The target is an ArsR family transcriptional regulator from Mesorhizobium, possibly a single domain of the full protein. Its binding site consists mainly of a helix, the loop that follows it and an adjoining strand. The binder is a nanobody, which meets this surface with framework residues and its three variable loops, CDR1, CDR2 and CDR3.

Target sequence: MVDDLDRRILTALQKNNRLSFAELAELVGSSAASCMRRVNKLRLDGVIVADISLVDPKALGKSLTVVVTVELDRERLDLVDDFKRAMRAAKEITQCYMVTGDADFVLIVAVEDVEAFDVFVKTKLYTNPNIRKFKSMIALDRVKFEPRVTV

Starting nanobody: QVQLQESGGGLVQAGGSLRLSCAASGTTISLYDAGWYRQAPGKEREFVATIDIGGRTNYADSVKGRFTISRDNAKNTVYLQMNSLKPEDTAVYYCAVFPSLLSDFYDYEIYWGQGTQVTVSS

Folding the sequences together gives this model.
Amino acid sequence: MVDDLDRRILTALQKNNRLSFAELAELVGSSAASCMRRVNKLRLDGVIVADISLVDPKALGKSLTVVVTVELDRERLDLVDDFKRAMRAAKEITQCYMVTGDADFVLIVAVEDVEAFDVFVKTKLYTNPNIRKFKSMIALDRVKFEPRVTV
Amino acid sequence: QVQLQESGGGLVQAGGSLRLSCAASGTTISLYDAGWYRQAPGKEREFVATIDIGGRTNYADSVKGRFTISRDNAKNTVYLQMNSLKPEDTAVYYCAVFPSLLSDFYDYEIYWGQGTQVTVSS
């Protein structure tokens, strides 16, 4: 379903989503009309899931990123969906992955400082009775953050 | 081995008061932050109140002004004073202790009590 022209379109849009269809057409070697139809179809098909702006967390006072690994109580696997729902609802969590290995989930949490992280843990994380324990690690440097995929 | 035992629950009429106690054994609670959580039938467990090792408190919006969390380190006990009770406060109340972020930022283990039933009748 995704052909070579679609792949060039996706590559261009992942670098700059503010291109006009005329600019896009010039970059990918097609017409503006073809690019418009293809981009519309890629959105309808869910290949392009969202158009968003990336914001510098420091500019908004979100100076602390914490990586959290969570271990759940394996006798209460009936509560996993409730846990996922709670994680989706917490605004402080920017990413949440159910993972293989010793931990069950990995969270990326963005807050303003350690005090705000403490409040998040007590009000949003501890309300999940199936947590056995978790580990938290302050991110010292965001070495790479590229929410794109190789096409 | 840390163990927590809640007491003080029961049946009370709306507008009444109850005081919950959480007695800890196997540790000294002055080393931990503590909290109260509750779970109504068919609902998810929710945050009620916390108190840190320095005495700073935090409350859910639904209980602010009505509930007071406190601790007595000499008795190794955490309390929840519940005033102006409403039928919506009906739940099993759980005591929890957890490491303070000020003392151990990396590795957390949570200890829960068994729960005490609070029923508020209209």
């Amino acid at each position: 379903m995704v052909d070579d022209l679609d792949r060039r379109i996706l590559t261009a849009l992942q670098k700059n989503n503010r291109l006009s269809f005329a600019e896009l057409a010039e970059l990918v070697g097609s017409s503006a009309a073809s690019c418009m139809r293809r981009v519309n179809k890629l959105r309808l098909d869910g290949v392009i899931v969202a158009d968003i702006s990336l914001v510098d967390p420091k500019a908004l006072g979100k100076s602390l990123t914490v990586v959290v690994t969570v271990e759940l109580d394996r006798e209460r696997l009936d509560l996993v969906d409730d846990f996922k729902r709670a994680m989706r609802a917490a605004k402080e969590i920017t990413q949440c992955y159910m993972v293989t290995g010793d931990a069950d989930f990995v969270l990326i949490v963005a807050v303003e400082d350690v005090e705000a992280f403490d409040v998040f843990v007590k009000t949003k994380l501890y309300t999940n009775p199936n947590i056995r324990k978790f580990k938290s690690m302050i991110a010292l440097d965001r070495v790479k953050f590229e929410p794109r995929v190789t096409v | 081995q840390v163990q927590l035992q809640e007491s003080g629950g029961g049946l009370v009429q709306a507008g009444g008061s109850l005081r919950l106690s959480c007695a800890a054994s196997g540790t000294t609670i002055s080393l931990y932050d503590a909290g109260w959580y509750r779970q109504a039938p068919g609902k998810e467990r929710e945050f009620v109140a916390t108190i840190d090792i320095g005495g700073r408190t935090n409350y859910a919006d639904s209980v602010k002004g009505r509930f007071t969390i406190s601790r007595d380190n000499a008795k190794n006990t955490v309390y929840l004073q519940m005033n102006s009770l409403k039928p919506e406060d009906t739940a099993v109340y759980y005591c929890a202790v957890f490491p303070s972020l000020l003392s151990d930022f990396y590795d957390y283990e949570i200890y829960w009590g068994q729960g005490t039933q609070v029923t508020v009748s209209s």

Residues are numbered sequentially along each chain, without an antibody numbering scheme. All structures and outcomes here come from computation, and none from experiment. Each candidate is made from the best design so far and compared with it.

## Candidate 1: position 50

Changing threonine 50 to leucine makes predicted binding far worse. In CDR2, Thr50 rests against Lys122 on the target's helix. With leucine, the complex cannot be modelled reliably, so the new contacts are unknown. A longer side chain with no hydroxyl may fit poorly beside the lysine. Threonine stays.

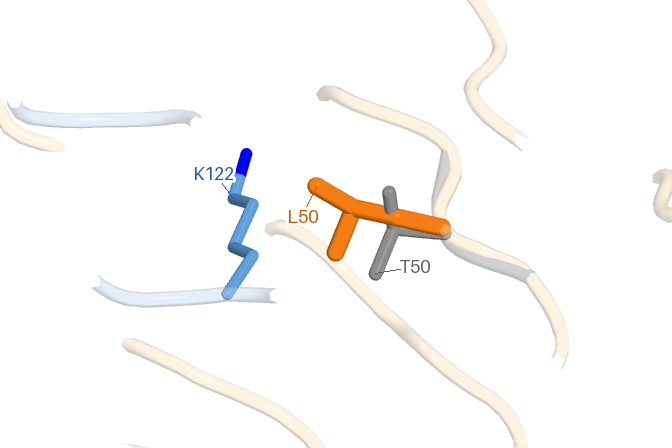
Threonine 50 to leucine beside target Lys122, with the variant laid onto the earlier pose; the old side chain is gray, the new one orange and target residues blue. Dashes in these pictures mark polar contacts in a single prediction; a bond that most other predictions lack is treated as absent in the text.

## Candidate 2: position 33

Introduced into CDR1, aspartate 33 to serine gives a predicted affinity that is severely compromised. Asp33 lies near the target's like-charged Asp118, but forms a salt bridge with its Lys122. Serine removes both the repulsion and the attraction, and no dependable binding arrangement emerges. The salt bridge seems to outweigh the repulsion, and aspartate is kept.

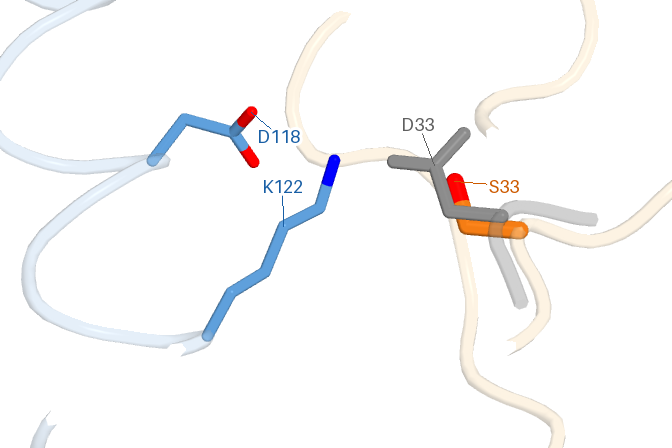
Aspartate 33 to serine, with target Asp118 and Lys122.

## Candidate 3: position 110

With isoleucine 110 changed to tryptophan, computed binding goes down. Ile110, in CDR3, lies against the target's Tyr126 and Ile131. Tryptophan also reaches Leu125, Pro129 and Arg132, and forms a backbone hydrogen bond with that arginine. However, the binder's Asp33 and Tyr37 shift their polar contacts from target Lys122 to Tyr126, breaking the salt bridge. The bulky ring may gain local contact by displacing the rest of the interface. The change is dropped.

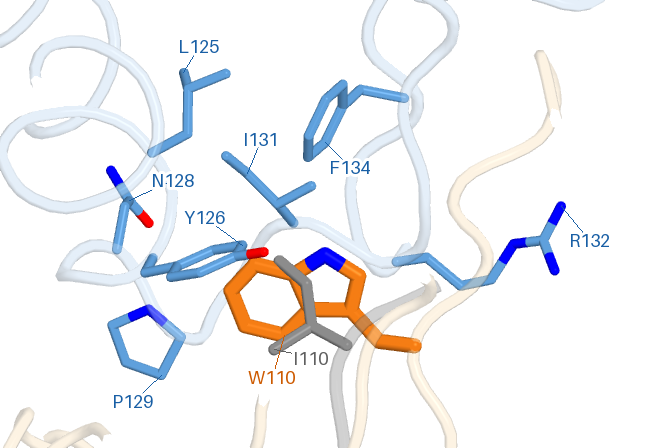
Isoleucine 110 to tryptophan, among target residues including Leu125, Tyr126, Pro129, Ile131 and Arg132.

## Candidate 4: position 108

Tyrosine 108 to histidine seems to help binding in the model. Both residues lie against Phe134 on the target's strand and pair with its backbone. The smaller histidine, whose ring can donate or accept hydrogen bonds, also bonds to target Ser136 and touches Lys135. Next door, the binder's Asp107 now forms a salt bridge with that lysine. These polar contacts plausibly explain the gain, and this becomes the best design so far.

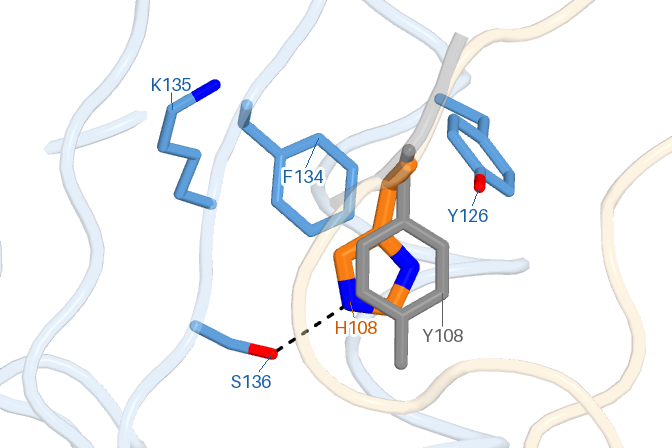
Tyrosine 108 to histidine, with target Tyr126, Phe134, Lys135 and Ser136.

## Candidate 5: positions 98 and 105

For phenylalanine 98 to methionine together with phenylalanine 105 to glycine, the prediction is worse binding. Both sit in CDR3. Met98 preserves the contacts with target Lys122 and Tyr126. Phe105 covers a largely nonpolar patch, including the target's Val66, Phe117 and Ile138, whereas glycine makes no lasting contact. The binder's Tyr106 also leaves target Met137. Uncovering the patch is the likelier cause, although the pair cannot be separated. Neither change is kept.

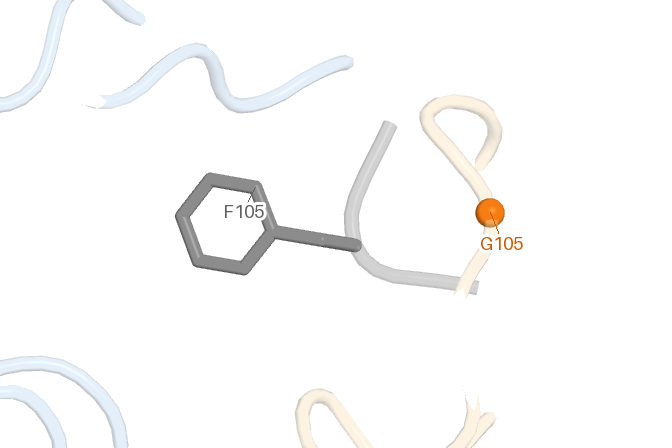
Phenylalanine 105 to glycine, with the old binder laid onto the new pose and no target residue near enough to draw.

## Candidate 6: position 58

Asparagine 58 to tyrosine gives a modelled affinity that is essentially conserved. Asn58, in CDR2, only grazes the target's Val119 and Thr123. Tyrosine settles against Thr123, but the binder loses a salt bridge from Arg56 to target Glu115 and a hydrogen bond from Phe105 to target Ser136. The gain and losses may cancel. Asparagine remains.

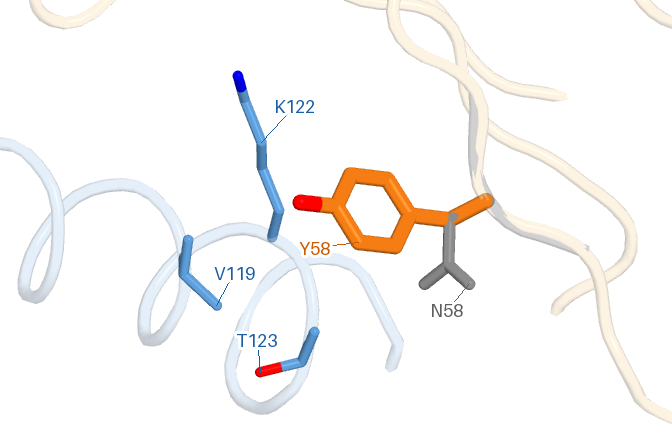
Asparagine 58 to tyrosine near target Val119, Lys122 and Thr123, with the old binder laid onto the new pose.

## Candidate 7: position 106

When tyrosine 106 is changed to glycine, predicted binding goes down. Tyr106, in CDR3, pairs with the backbone of target Ser136 and lays its ring against Lys135 and Met137. Glycine keeps only the backbone bond, and the binder's Phe105 loses its own bond to Ser136. New helix contacts from the binder's Leu101 and Leu102 apparently cannot make up for the missing ring and a more flexible loop. Tyrosine stays.

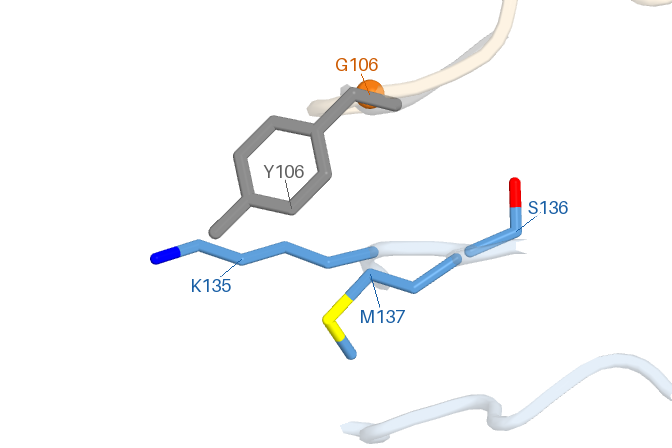
Tyrosine 106 to glycine, with target Lys135, Ser136 and Met137.

## Candidate 8: position 110

Isoleucine 110 to proline appears to help computed binding. Both side chains touch the target's Tyr126, and the differences arise nearby. The binder's Glu109 gains a salt bridge to target Arg132 and a contact with Lys133, while framework Trp112 meets target Tyr126. Proline restricts the backbone and may hold CDR3 in a suitable shape without adding bulk. It joins His108 in the best design so far.

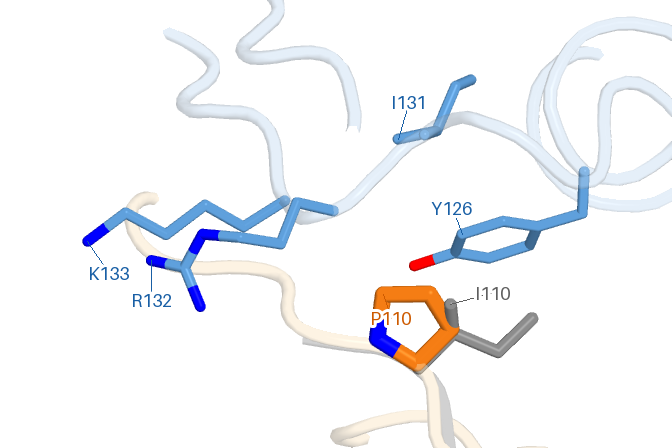
Isoleucine 110 to proline, with target Tyr126, Ile131, Arg132 and Lys133.

## Candidate 9: positions 58 and 101

Asparagine 58 to leucine, combined with leucine 101 to isoleucine, is predicted to bind better. Leu58 makes a nonpolar contact with target Val119, which asparagine hardly reaches. In CDR3, Ile101 trades target Phe117 for Val114 while staying against Asp118. The binder's Trp112 loses contact with target Tyr126. Aliphatic side chains suit the two helix valines, but neither change can be credited alone. Both are carried forward.

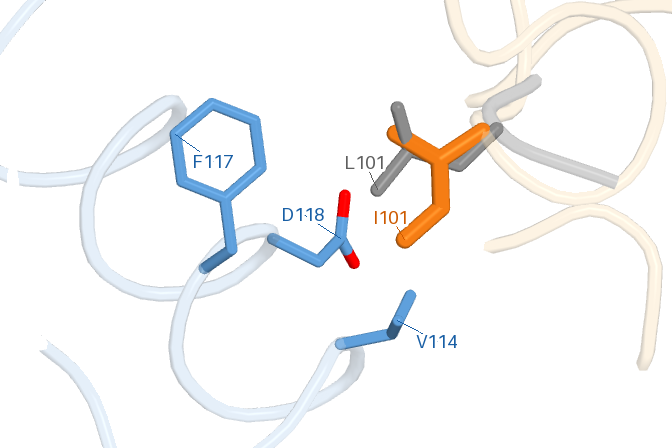
Leucine 101 to isoleucine, with target Val114, Phe117 and Asp118.

## Candidate 10: position 33

Aspartate 33 to isoleucine leaves the expected affinity heavily compromised. Isoleucine touches the target's Lys122 and Tyr126 but cannot form a salt bridge. Framework Tyr37 also moves its hydrogen bond from the backbone of target Lys122 to that of Tyr126, suggesting that the binder slips. As with serine, the missing negative charge is a likely cause. Aspartate is retained.

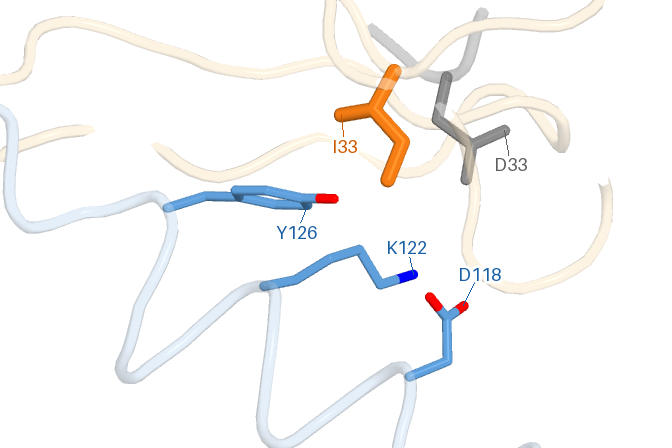
Aspartate 33 to isoleucine, with target Asp118, Lys122 and Tyr126.

## Candidate 11: position 109

On changing glutamate 109 to arginine, modelled binding stays about where it is. In the best design so far, this CDR3 glutamate touches target Lys133, and its earlier salt bridge to Arg132 is no longer seen. Arginine gives up the contact and puts a positive charge near Arg132. The contacts do not explain why this is tolerated. Glutamate stays.

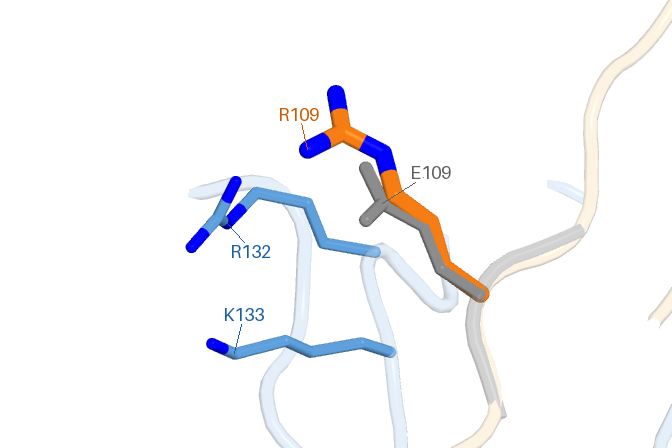
Glutamate 109 to arginine, with target Arg132 and Lys133.

## Candidate 12: position 110

Proline 110 to methionine seems to hurt predicted binding. Methionine keeps the contact with target Tyr126 and adds Ile131, while the binder's His108 gains contact with target Lys135. Contacts alone therefore do not account for the decline, which may reflect the loss of proline's backbone restraint. Proline is kept.

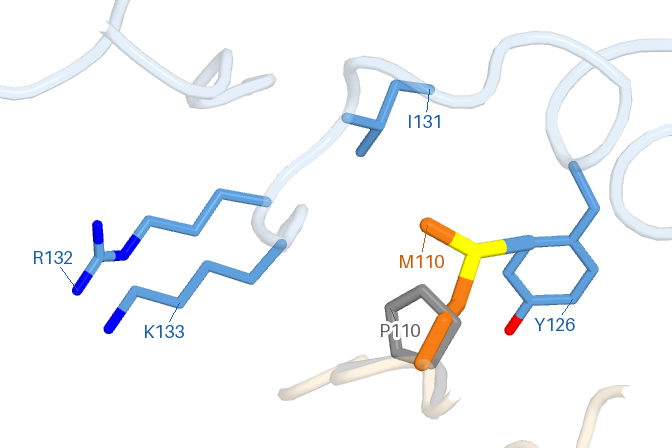
Proline 110 to methionine, with target Tyr126, Ile131, Arg132 and Lys133.

## Candidate 13: position 107

For aspartate 107 to proline, the computed verdict is worse binding. Proline lies against the target's Lys133 and Lys135 but forfeits the salt bridge to the latter. The binder's Phe105 also loses target Val66, Val114 and Phe117. In this stretch of CDR3, which runs along the target's strand, proline may bend the backbone unfavorably as well as removing a useful charge. The change is discarded.

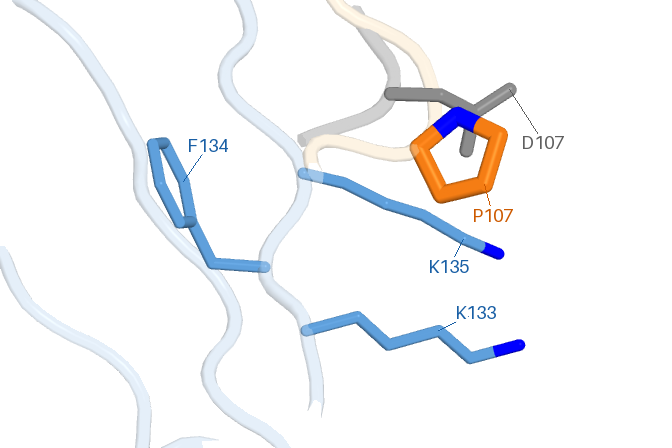
Aspartate 107 to proline, with target Lys133, Phe134 and Lys135.

## Candidate 14: positions 33 and 105

Introduced together, aspartate 33 to serine and phenylalanine 105 to isoleucine give a predicted affinity that is compromised. Ser33 has no persistent contact in place of the salt bridge to target Lys122. Ile105 merely brushes target Ser136, leaving the nonpolar patch that phenylalanine covers. Either loss could contribute. The decline is smaller than with Ser33 alone in candidate 2, but the parent designs differ, so this does not show that isoleucine compensates. Neither change is kept.

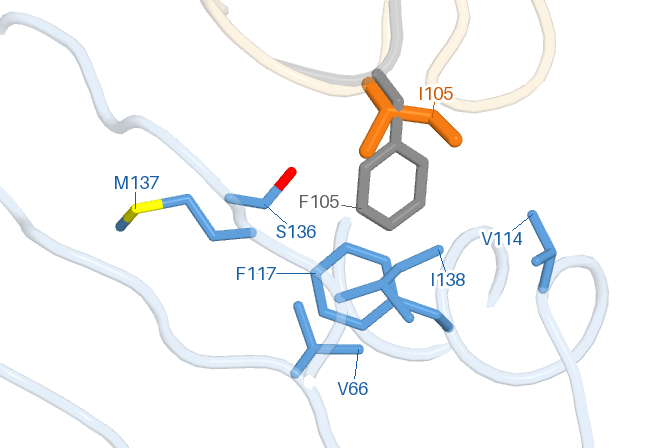
Phenylalanine 105 to isoleucine, with target residues including Val66, Val114, Phe117, Ser136 and Ile138.

## Candidate 15: positions 50 and 101

With threonine 50 to glutamine and isoleucine 101 to asparagine, modelled binding goes down sharply. Gln50 hydrogen-bonds to target Lys122 and Asn101 to target Asp118, replacing the earlier packing, including that on Val114. Such bonds may gain little, because these polar groups must give up bonds to water. Position 50 may also lack room, as leucine suggests, but the blame cannot be apportioned. Both changes are dropped.

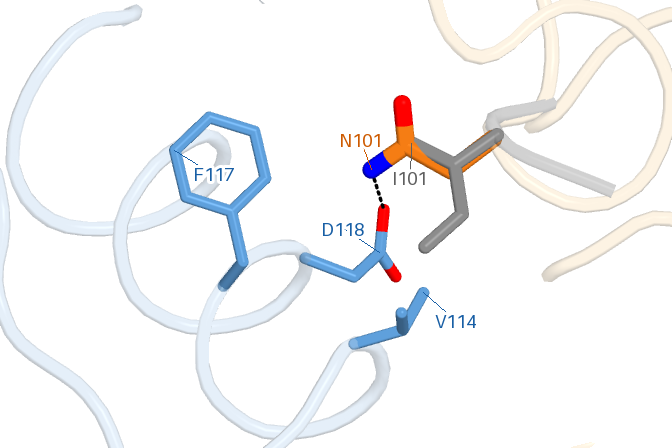
Isoleucine 101 to asparagine, with target Val114, Phe117 and Asp118.

## Candidate 16: position 110

Proline 110 to tryptophan appears to hurt binding in the model. Tryptophan touches the target's Ile131 and Phe134 as well as Tyr126, but the binder's Asp107 loses its salt bridge with target Lys135. As in candidate 3, a large ring here adds contacts while a salt bridge breaks elsewhere. Proline stays.

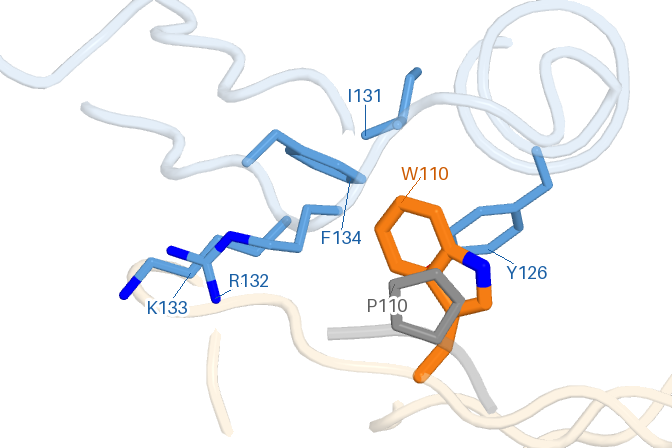
Proline 110 to tryptophan, with target Tyr126, Ile131, Arg132, Lys133 and Phe134.

## The final design

The best design overall is candidate 9. It carries asparagine 58 to leucine, leucine 101 to isoleucine, tyrosine 108 to histidine and isoleucine 110 to proline. Its interface is modelled with confidence, and it is predicted to bind far better than the starting nanobody.

Final sequence: QVQLQESGGGLVQAGGSLRLSCAASGTTISLYDAGWYRQAPGKEREFVATIDIGGRTLYADSVKGRFTISRDNAKNTVYLQMNSLKPEDTAVYYCAVFPSILSDFYDHEPYWGQGTQVTVSS

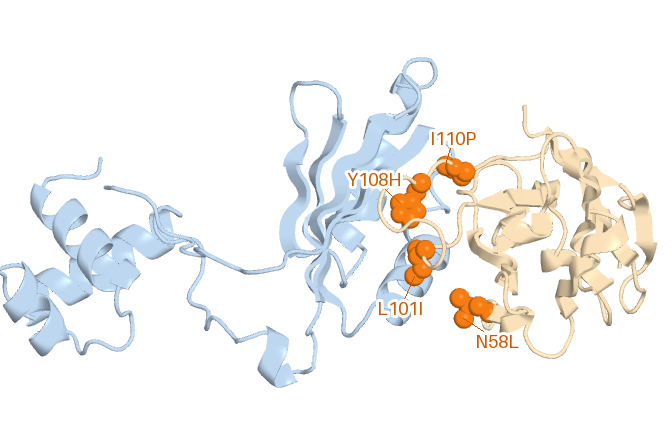
The final complex, with the target pale blue, the binder pale orange and the side chains that differ from the start as orange spheres.

## What this target wants

Along the target's helix, the predictions favor surrounding Lys122 with a negative charge at binder position 33 and a compact threonine at 50. Aliphatic residues at 58 and 101 suit the target's Val119 and Val114, though they are favored only as a pair.

Along the target's strand, the predictions favor backbone pairing with CDR3, supported by tyrosine at 106, aspartate at 107 facing Lys135, and histidine at 108 bonding to Ser136. Phenylalanine at 105 appears to suit the nonpolar patch between helix and strand, although it is never changed alone. Proline is the best residue tried at 110, while 109 tolerates either charge.

The predictions argue against neutralizing position 33, lengthening 50, stripping the rings from 105 and 106, placing proline at 107, or adding bulk at 110. Extra contacts tend to be a poor trade when they disturb the salt bridges to the target's Lys122 and Lys135.